# Minibinder design against a Foxunavirus phage tail assembly protein

Target, the Foxunavirus phage tail assembly protein: MNDNKLPDYLTESEGSVNIKLSRQADIAGAKVQTLKMREPLVRDDEAAQLSANGNGTAYEMTLFANLLDVSVDDLRNLTTRDYRRIAAAYGRFTD

Starting binder: MSRRERRAIRDFFARLVFKAMDKGVGDEDIVKLEKYARKLMRALRRGDLRSAVRYAKKFLKLFFKLMQ

Structure prediction before any mutation:
Amino acid sequence: MNDNKLPDYLTESEGSVNIKLSRQADIAGAKVQTLKMREPLVRDDEAAQLSANGNGTAYEMTLFANLLDVSVDDLRNLTTRDYRRIAAAYGRFTD
Amino acid sequence: MSRRERRAIRDFFARLVFKAMDKGVGDEDIVKLEKYARKLMRALRRGDLRSAVRYAKKFLKLFFKLMQ
Repeated sequence: MNDNKLPDYLTESEGSVNIKLSRQADIAGAKVQTLKMREPLVRDDEAAQLSANGNGTAYEMTLFANLLDVSVDDLRNLTTRDYRRIAAAYGRFTD
Repeated sequence: MSRRERRAIRDFFARLVFKAMDKGVGDEDIVKLEKYARKLMRALRRGDLRSAVRYAKKFLKLFFKLMQ
């Protein structure tokens, strides 16, 4: 039973998950309320591990930033509620 | 370009996205508009005015198509 009901802030689309944030965020200097996470590949994991240099928190933020095409600083400025929405989106790609 | 000018541009495009949302434009199209806005603002921050104009044009072309 690995498939839970999709939360209302996530929309699955072929090869991606769209995320509705709970409030506007400043991403790359734009005000946005949506993000799109592309499906993670093994090379995405490898790149995040190399950039993180063994730091587990840096690994996750680097991975998510790459999959969302945002900066790590932009992720750091999100509310914890919206970061959890991003983490939930990542969970849709795992069994 | 000054920080004040960039914030004015940010707010202008954010207002257009809000109008599209208010009209009922679907999530996939909102994601596209906001992606163009992010690329526009990224280009402005690095001083790449050619790319900034390109993304502003892409944004506005999509926006007016959706708002017809």

Every structure here is a model of the binder with its target, and every binding outcome is a prediction drawn from those models.

## 1. D11E

D11E scored below the parent, the starting binder. Binder Asp11, on helix 1, had formed a salt bridge with target Lys31. Glutamate keeps the charge and adds a methylene, yet the design could not be placed reliably on the target, leaving the cause unclear.

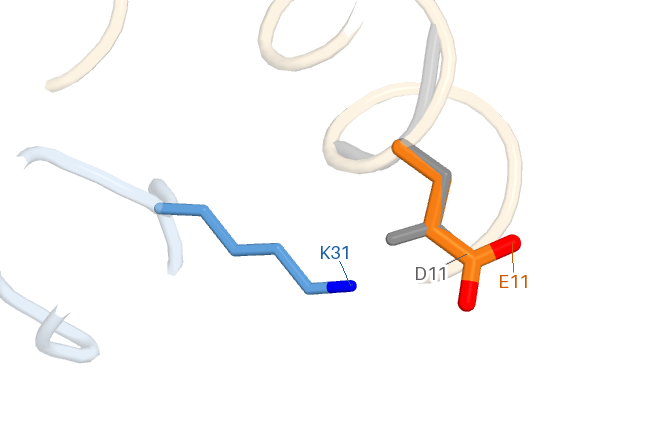
D11E overlaid on the parent's pose near target Lys31, with the old side chain in gray, the new in orange and target residues in blue. Here and below, any dashes link polar atoms that lie close in one sampled model; some don't hold up in repeat predictions, and the text doesn't count them.

## 2. M41R

M41R was predicted to be harmful. On helix 2, binder Met41 had rested against Gly29 and Ala30 of a target loop and strand. No dependable pose emerged, but a charged side chain may suit this small nonpolar patch poorly.

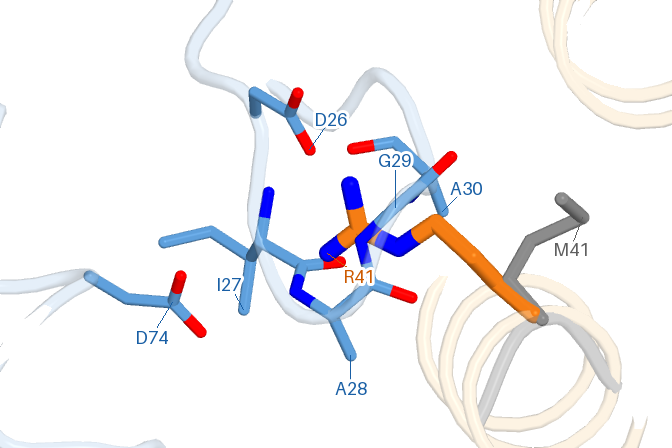
M41R overlaid on the parent's pose, with target Ala28, Gly29 and Ala30.

## 3. E28R, I30Y, V31A

Together, E28R, I30Y and V31A scored below the parent. Binder Glu28 had hydrogen-bonded to target Ser13 and Asn18 and paired with Lys36. Binder Val31 had packed against target Asn18, Thr34 and Lys36, while the binder's Ile30 only grazed Thr34. The new pose was uncertain, though reversing a charge beside a lysine and shrinking a packing residue were both plausible costs.

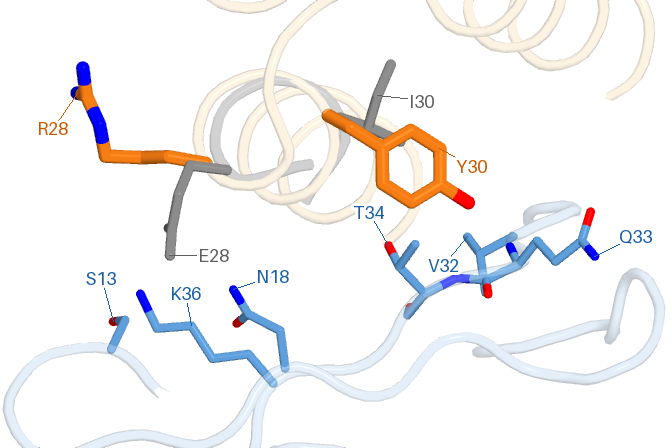
I30Y and E28R overlaid on the parent's pose, near target Ser13, Asn18, Thr34 and Lys36.

## 4. A14P, M21F, R42M

The combination of A14P, M21F and R42M was predicted to be harmful. Binder Ala14 had sat against target Lys31, Met21 had brushed target Gln33, and Arg42 had bound both the side chain and backbone of target Asp69. The model gave no trustworthy pose. Proline may have disrupted helix 1, and methionine cannot supply a salt bridge.

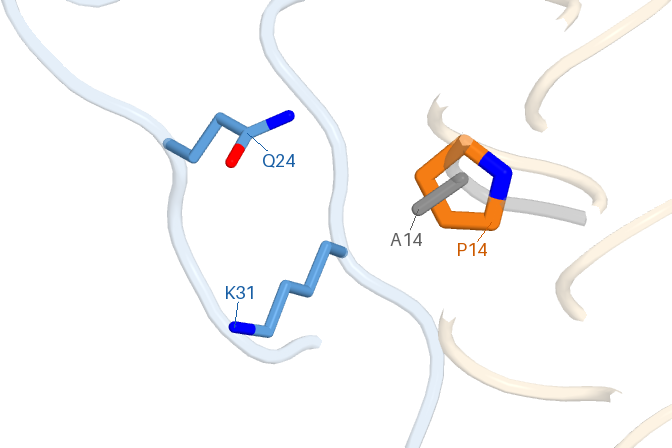
A14P with target Gln24 and Lys31.

## 5. A14P, K39A, R42I

A14P with K39A and R42I scored below the parent and lacked a reliable pose. Binder Lys39 had made only slight contact with target Asp69. Like the previous design, this one combined a helix proline with loss of the Arg42 charge, so their effects could not be separated.

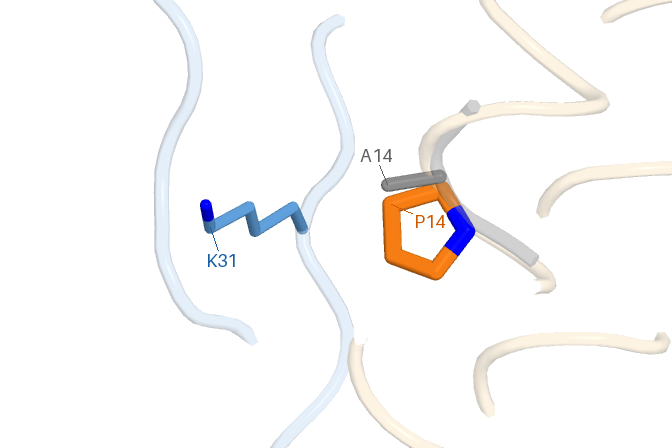
A14P overlaid on the parent's pose beside target Lys31.

## 6. F18Q

F18Q scored far above the parent and took its place. Binder Phe18, on helix 1, had made no consistent target contact, and glutamine just reached target Gln33. Binder Met21 now packed on Gln33, while Arg38 lost its hydrogen bond to the target's Asp69 backbone. These small shifts hardly explained so large a gain, although a polar residue may have let the helix settle better beside Gln33.

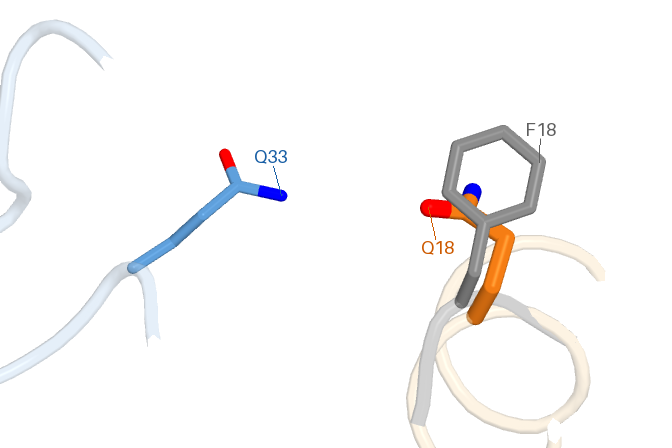
F18Q next to target Gln33.

## 7. R15E, E28D, R46K

R15E, E28D and R46K were jointly predicted to be helpful, and all were carried forward. Binder positions 15 and 46 had no persistent target contact before or after. The shorter Asp28 kept the hydrogen bonds to target Ser13 and Asn18 but gave up the salt bridge with Lys36. That bridge therefore appeared dispensable, but the contacts did not reveal the source of the gain.

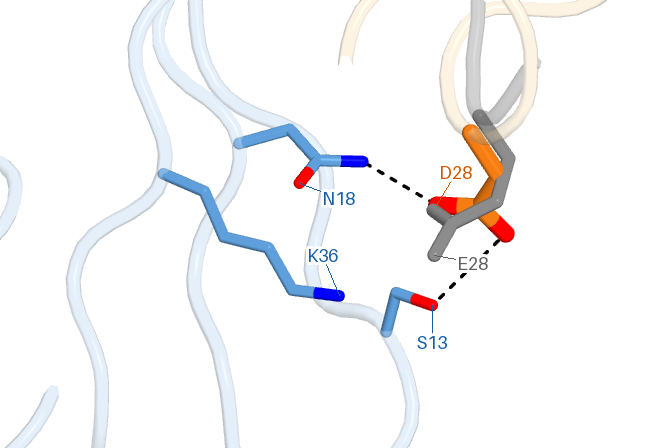
E28D with target Ser13, Asn18 and Lys36.

## 8. D11E, A37H, K46R

With D11E, A37H and K46R, the design fell far below the parent. Binder Glu11 retained the bridge to target Lys31, His37 packed on target Ala30 where alanine had scarcely reached, and Arg46 made no lasting contact. Binder Arg10 also gained a bridge to target Asp26. The added contacts did not explain the drop, though histidine may have been too bulky here.

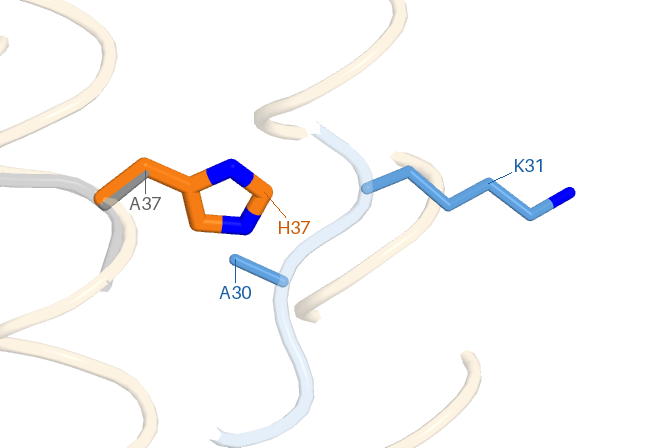
A37H near target Ala30 and Lys31.

## 9. V17A, K32E, R45K

The design carrying V17A, K32E and R45K scored above the parent and became the new one. Binder positions 17 and 32 made no steady contact in either form, and Lys45 lost the packing that arginine had made on target Ala28. Meanwhile binder Gln18 gained a hydrogen bond to target Gln33, suggesting an indirect benefit that could not be assigned to one mutation.

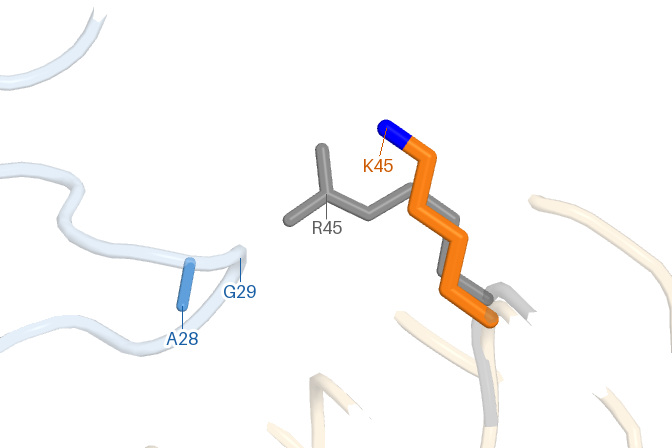
R45K near target Ala28 and Gly29.

## 10. R10S, A14I, M21Q

R10S, A14I and M21Q together were predicted to be very harmful, and the pose became unreliable. All lay on helix 1, where Arg10 had covered target Gly29, Ala30 and Lys31, Ala14 had met Lys31, and Met21 had met Gln33. Serine probably lacked the reach of arginine, and branched isoleucine may have crowded Lys31.

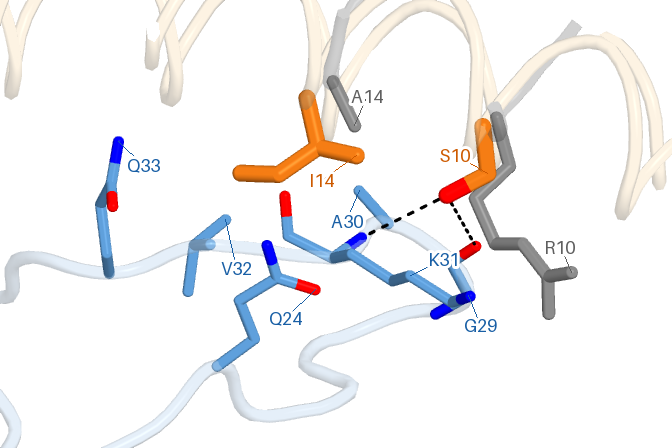
R10S and A14I with target Gly29, Ala30 and Lys31.

## 11. M21Q, D28S, K39V

M21Q, D28S and K39V put the design far below the parent. The binder adopted a different pose, with Gln21 hydrogen-bonded to target Arg84, Ser28 grazing target Thr80 and Val39 against target Gly56. Losing the Met21 packing on target Gln33 and the Asp28 bonds to target Ser13 and Asn18 may have released it from its original site.

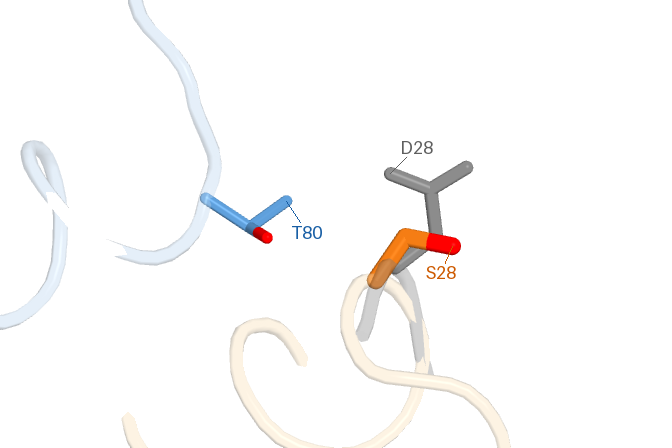
D28S near target Thr80, with the old binder overlaid on the new pose.

## 12. R10K, M21I, E34Q

The set R10K, M21I and E34Q scored far below the parent. Binder Lys10 paired with target Asp26 but no longer covered Gly29, and Ile21 hardly reached target Gln33. Binder Gln34 kept glutamate's hydrogen bonds to the backbone of target Gln33 and Thr34, but lost the one to the Thr34 side chain. The hydrogen bonds from binder Gln18 and Arg42 also disappeared, so these conservative swaps seemed to shift the wider interface.

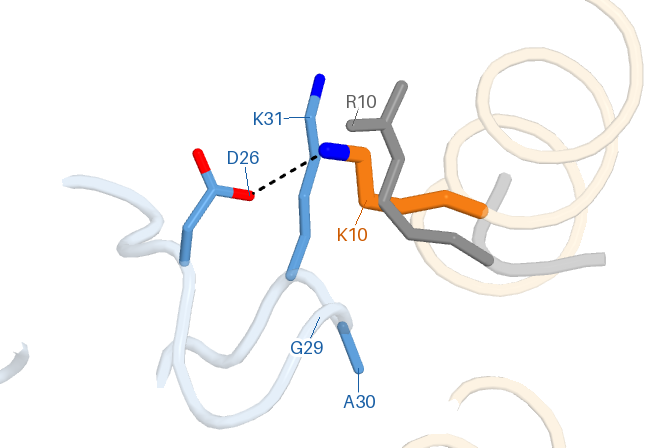
R10K with target Asp26, Gly29, Ala30 and Lys31.

## 13. D11E, M21Q, R42S

A large harmful effect was predicted for D11E, M21Q and R42S. Binder Glu11 still paired with target Lys31, but Gln21 only skimmed target Lys20, Gln33 and Thr34. Binder Ser42, short and uncharged, lost both links to target Asp69 and merely brushed Ala28. Losing that anchor and the methionine packing probably contributed.

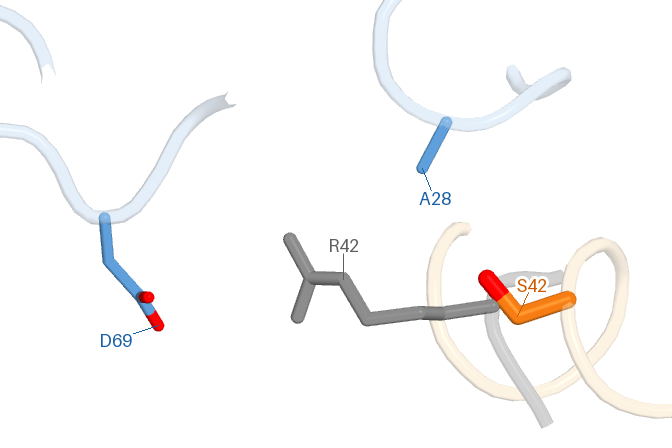
R42S with target Ala28 and Asp69.

## 14. D11E, V31E, K35R

Combining D11E, V31E and K35R gave a design far below the parent. Binder Glu11 kept its bridge to target Lys31. Binder Glu31 gained one to target Lys36 but lost valine's packing on Asn18, and Arg35 brought a positive charge close to that same Lys36. Repulsion may have hurt, as may the lost hydrogen bonds from binder Gln18 to target Gln33 and from binder Glu34 to the target's Thr34 side chain.

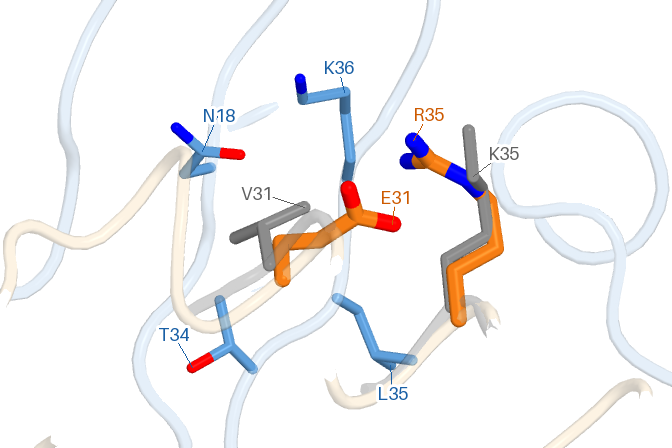
V31E and K35R with target Asn18, Thr34, Leu35 and Lys36.

## 15. D27E

D27E was predicted to be harmless, scoring about level with the parent, which was retained. On helix 2, Asp27 had hydrogen-bonded to target Thr11, whereas the longer glutamate lay against target Asn18. Either contact seemed to serve.

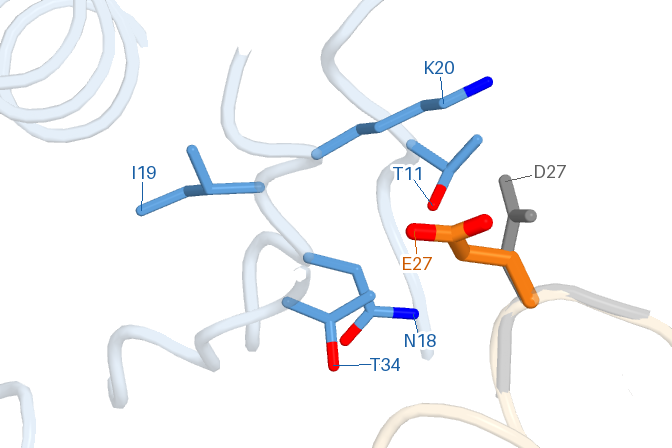
D27E near target Thr11 and Asn18.

## 16. R10L, D27S, M41I

R10L, D27S and M41I scored far below the parent. Binder Leu10 still covered target Gly29 to Lys31, and Ser27 hydrogen-bonded to target Asn18 in place of Thr11. Binder Ile41 touched target Gly29 but lost Ala30, perhaps for want of methionine's flexible reach. Binder Gln18, Val31 and Glu34 also lost contacts.

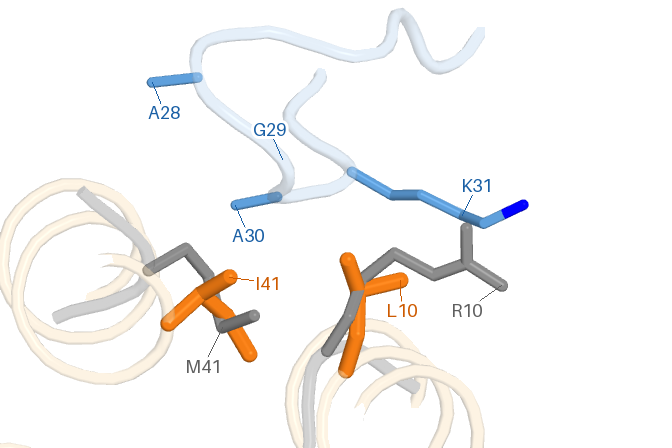
R10L and M41I with target Gly29, Ala30 and Lys31.

## 17. R10Q, E34S, R38V

Taken together, R10Q, E34S and R38V were predicted to be strongly harmful. Binder Gln10 kept its packing and added hydrogen bonds to target Asp26 and the Gly29 backbone. However, Ser34 lost the bonds to target Gln33 and Thr34, and Val38 kept target Ile27 while losing Val32 and the Asp69 backbone. The shorter helix 2 side chains probably could not span the gap.

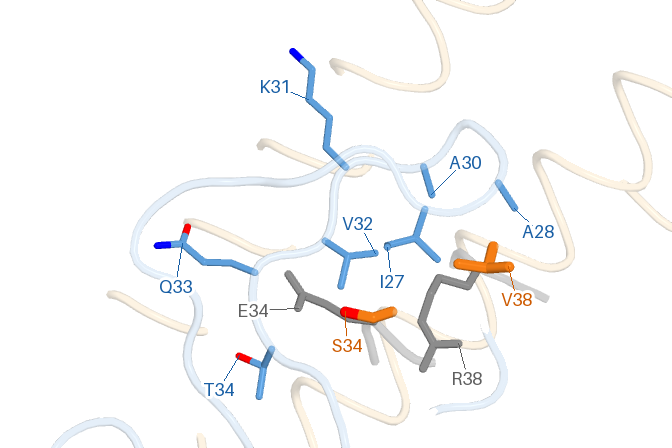
R38V and E34S with target Ile27, Val32, Gln33 and Thr34.

## 18. D11M

On its own, D11M scored far below the parent. Binder Met11 lay against target Lys31 without a salt bridge. Binder Ala14 lost its contact with Lys31, and Arg10 left target Gly29 and Ala30 while pairing with Asp26. Aspartate thus appeared to position this part of helix 1, and since D11E had also scored lower, length probably mattered as well as charge.

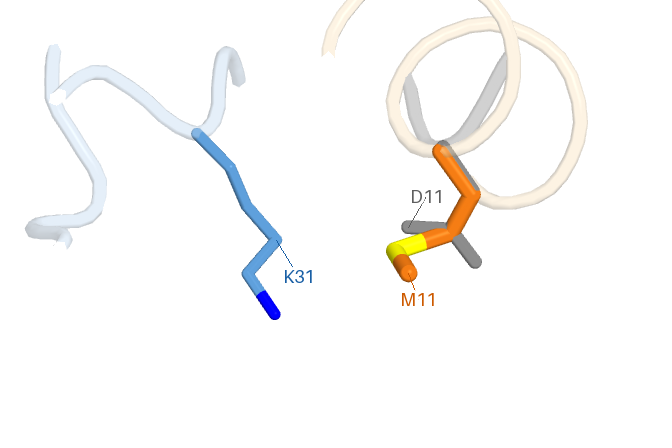
D11M beside target Lys31.

## 19. M21N, D28L, R42N

M21N, D28L and R42N were predicted to do considerable harm. Binder Asn21 no longer held target Gln33, Leu28 packed on target Asn18 without aspartate's hydrogen bonds, and Asn42 lost target Asp69. Binder Gln18 lost its hydrogen bond too. Several separate anchors weakened at once, which likely accounted for the drop.

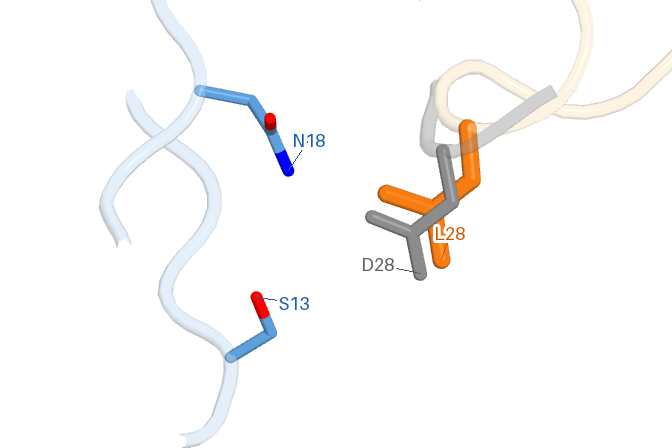
D28L with target Ser13 and Asn18.

## Final design

Design 9 was the best overall and scored far above the start, with a confidently predicted interface. It carried R15E, V17A, F18Q, E28D, K32E, R45K and R46K.

Final sequence: MSRRERRAIRDFFAELAQKAMDKGVGDDDIVELEKYARKLMRALKKGDLRSAVRYAKKFLKLFFKLMQ

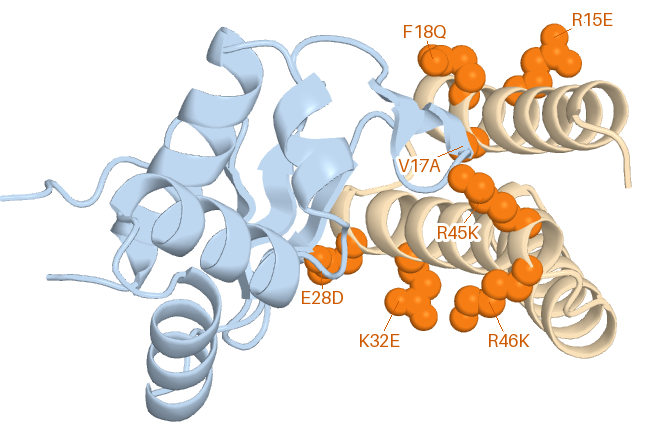
The final complex, with the target in pale blue, the binder in pale orange and side chains changed from the start as orange spheres.

## What the predictions favor

On binder helix 1, the predictions favored a short acid, Asp11, against target Lys31, and glutamine over phenylalanine at position 18 beside target Gln33. Both preferences rested on single mutations. Arg10 and the small Ala14 packed around target Lys31, and Met21 lay on Gln33.

On helix 2, the favored design used Asp28 to hydrogen-bond with target Ser13 and Asn18, compact Val31 for packing, and Glu34 to bind the target strand at Gln33 and Thr34. Long, basic Arg38 and Arg42 reached target Asp69, and flexible Met41 covered target Gly29 and Ala30. Position 27 accepted either acid. Most of these positions changed only in groups, so their individual importance was less certain.

The predictions argued against a longer or nonpolar residue at binder position 11, a charge at 41, proline in helix 1, and shortening the side chains at 34, 38 and 42. Extra salt bridges to target Asp26 or Lys36 were no sign of progress, since they repeatedly appeared in designs that scored far lower.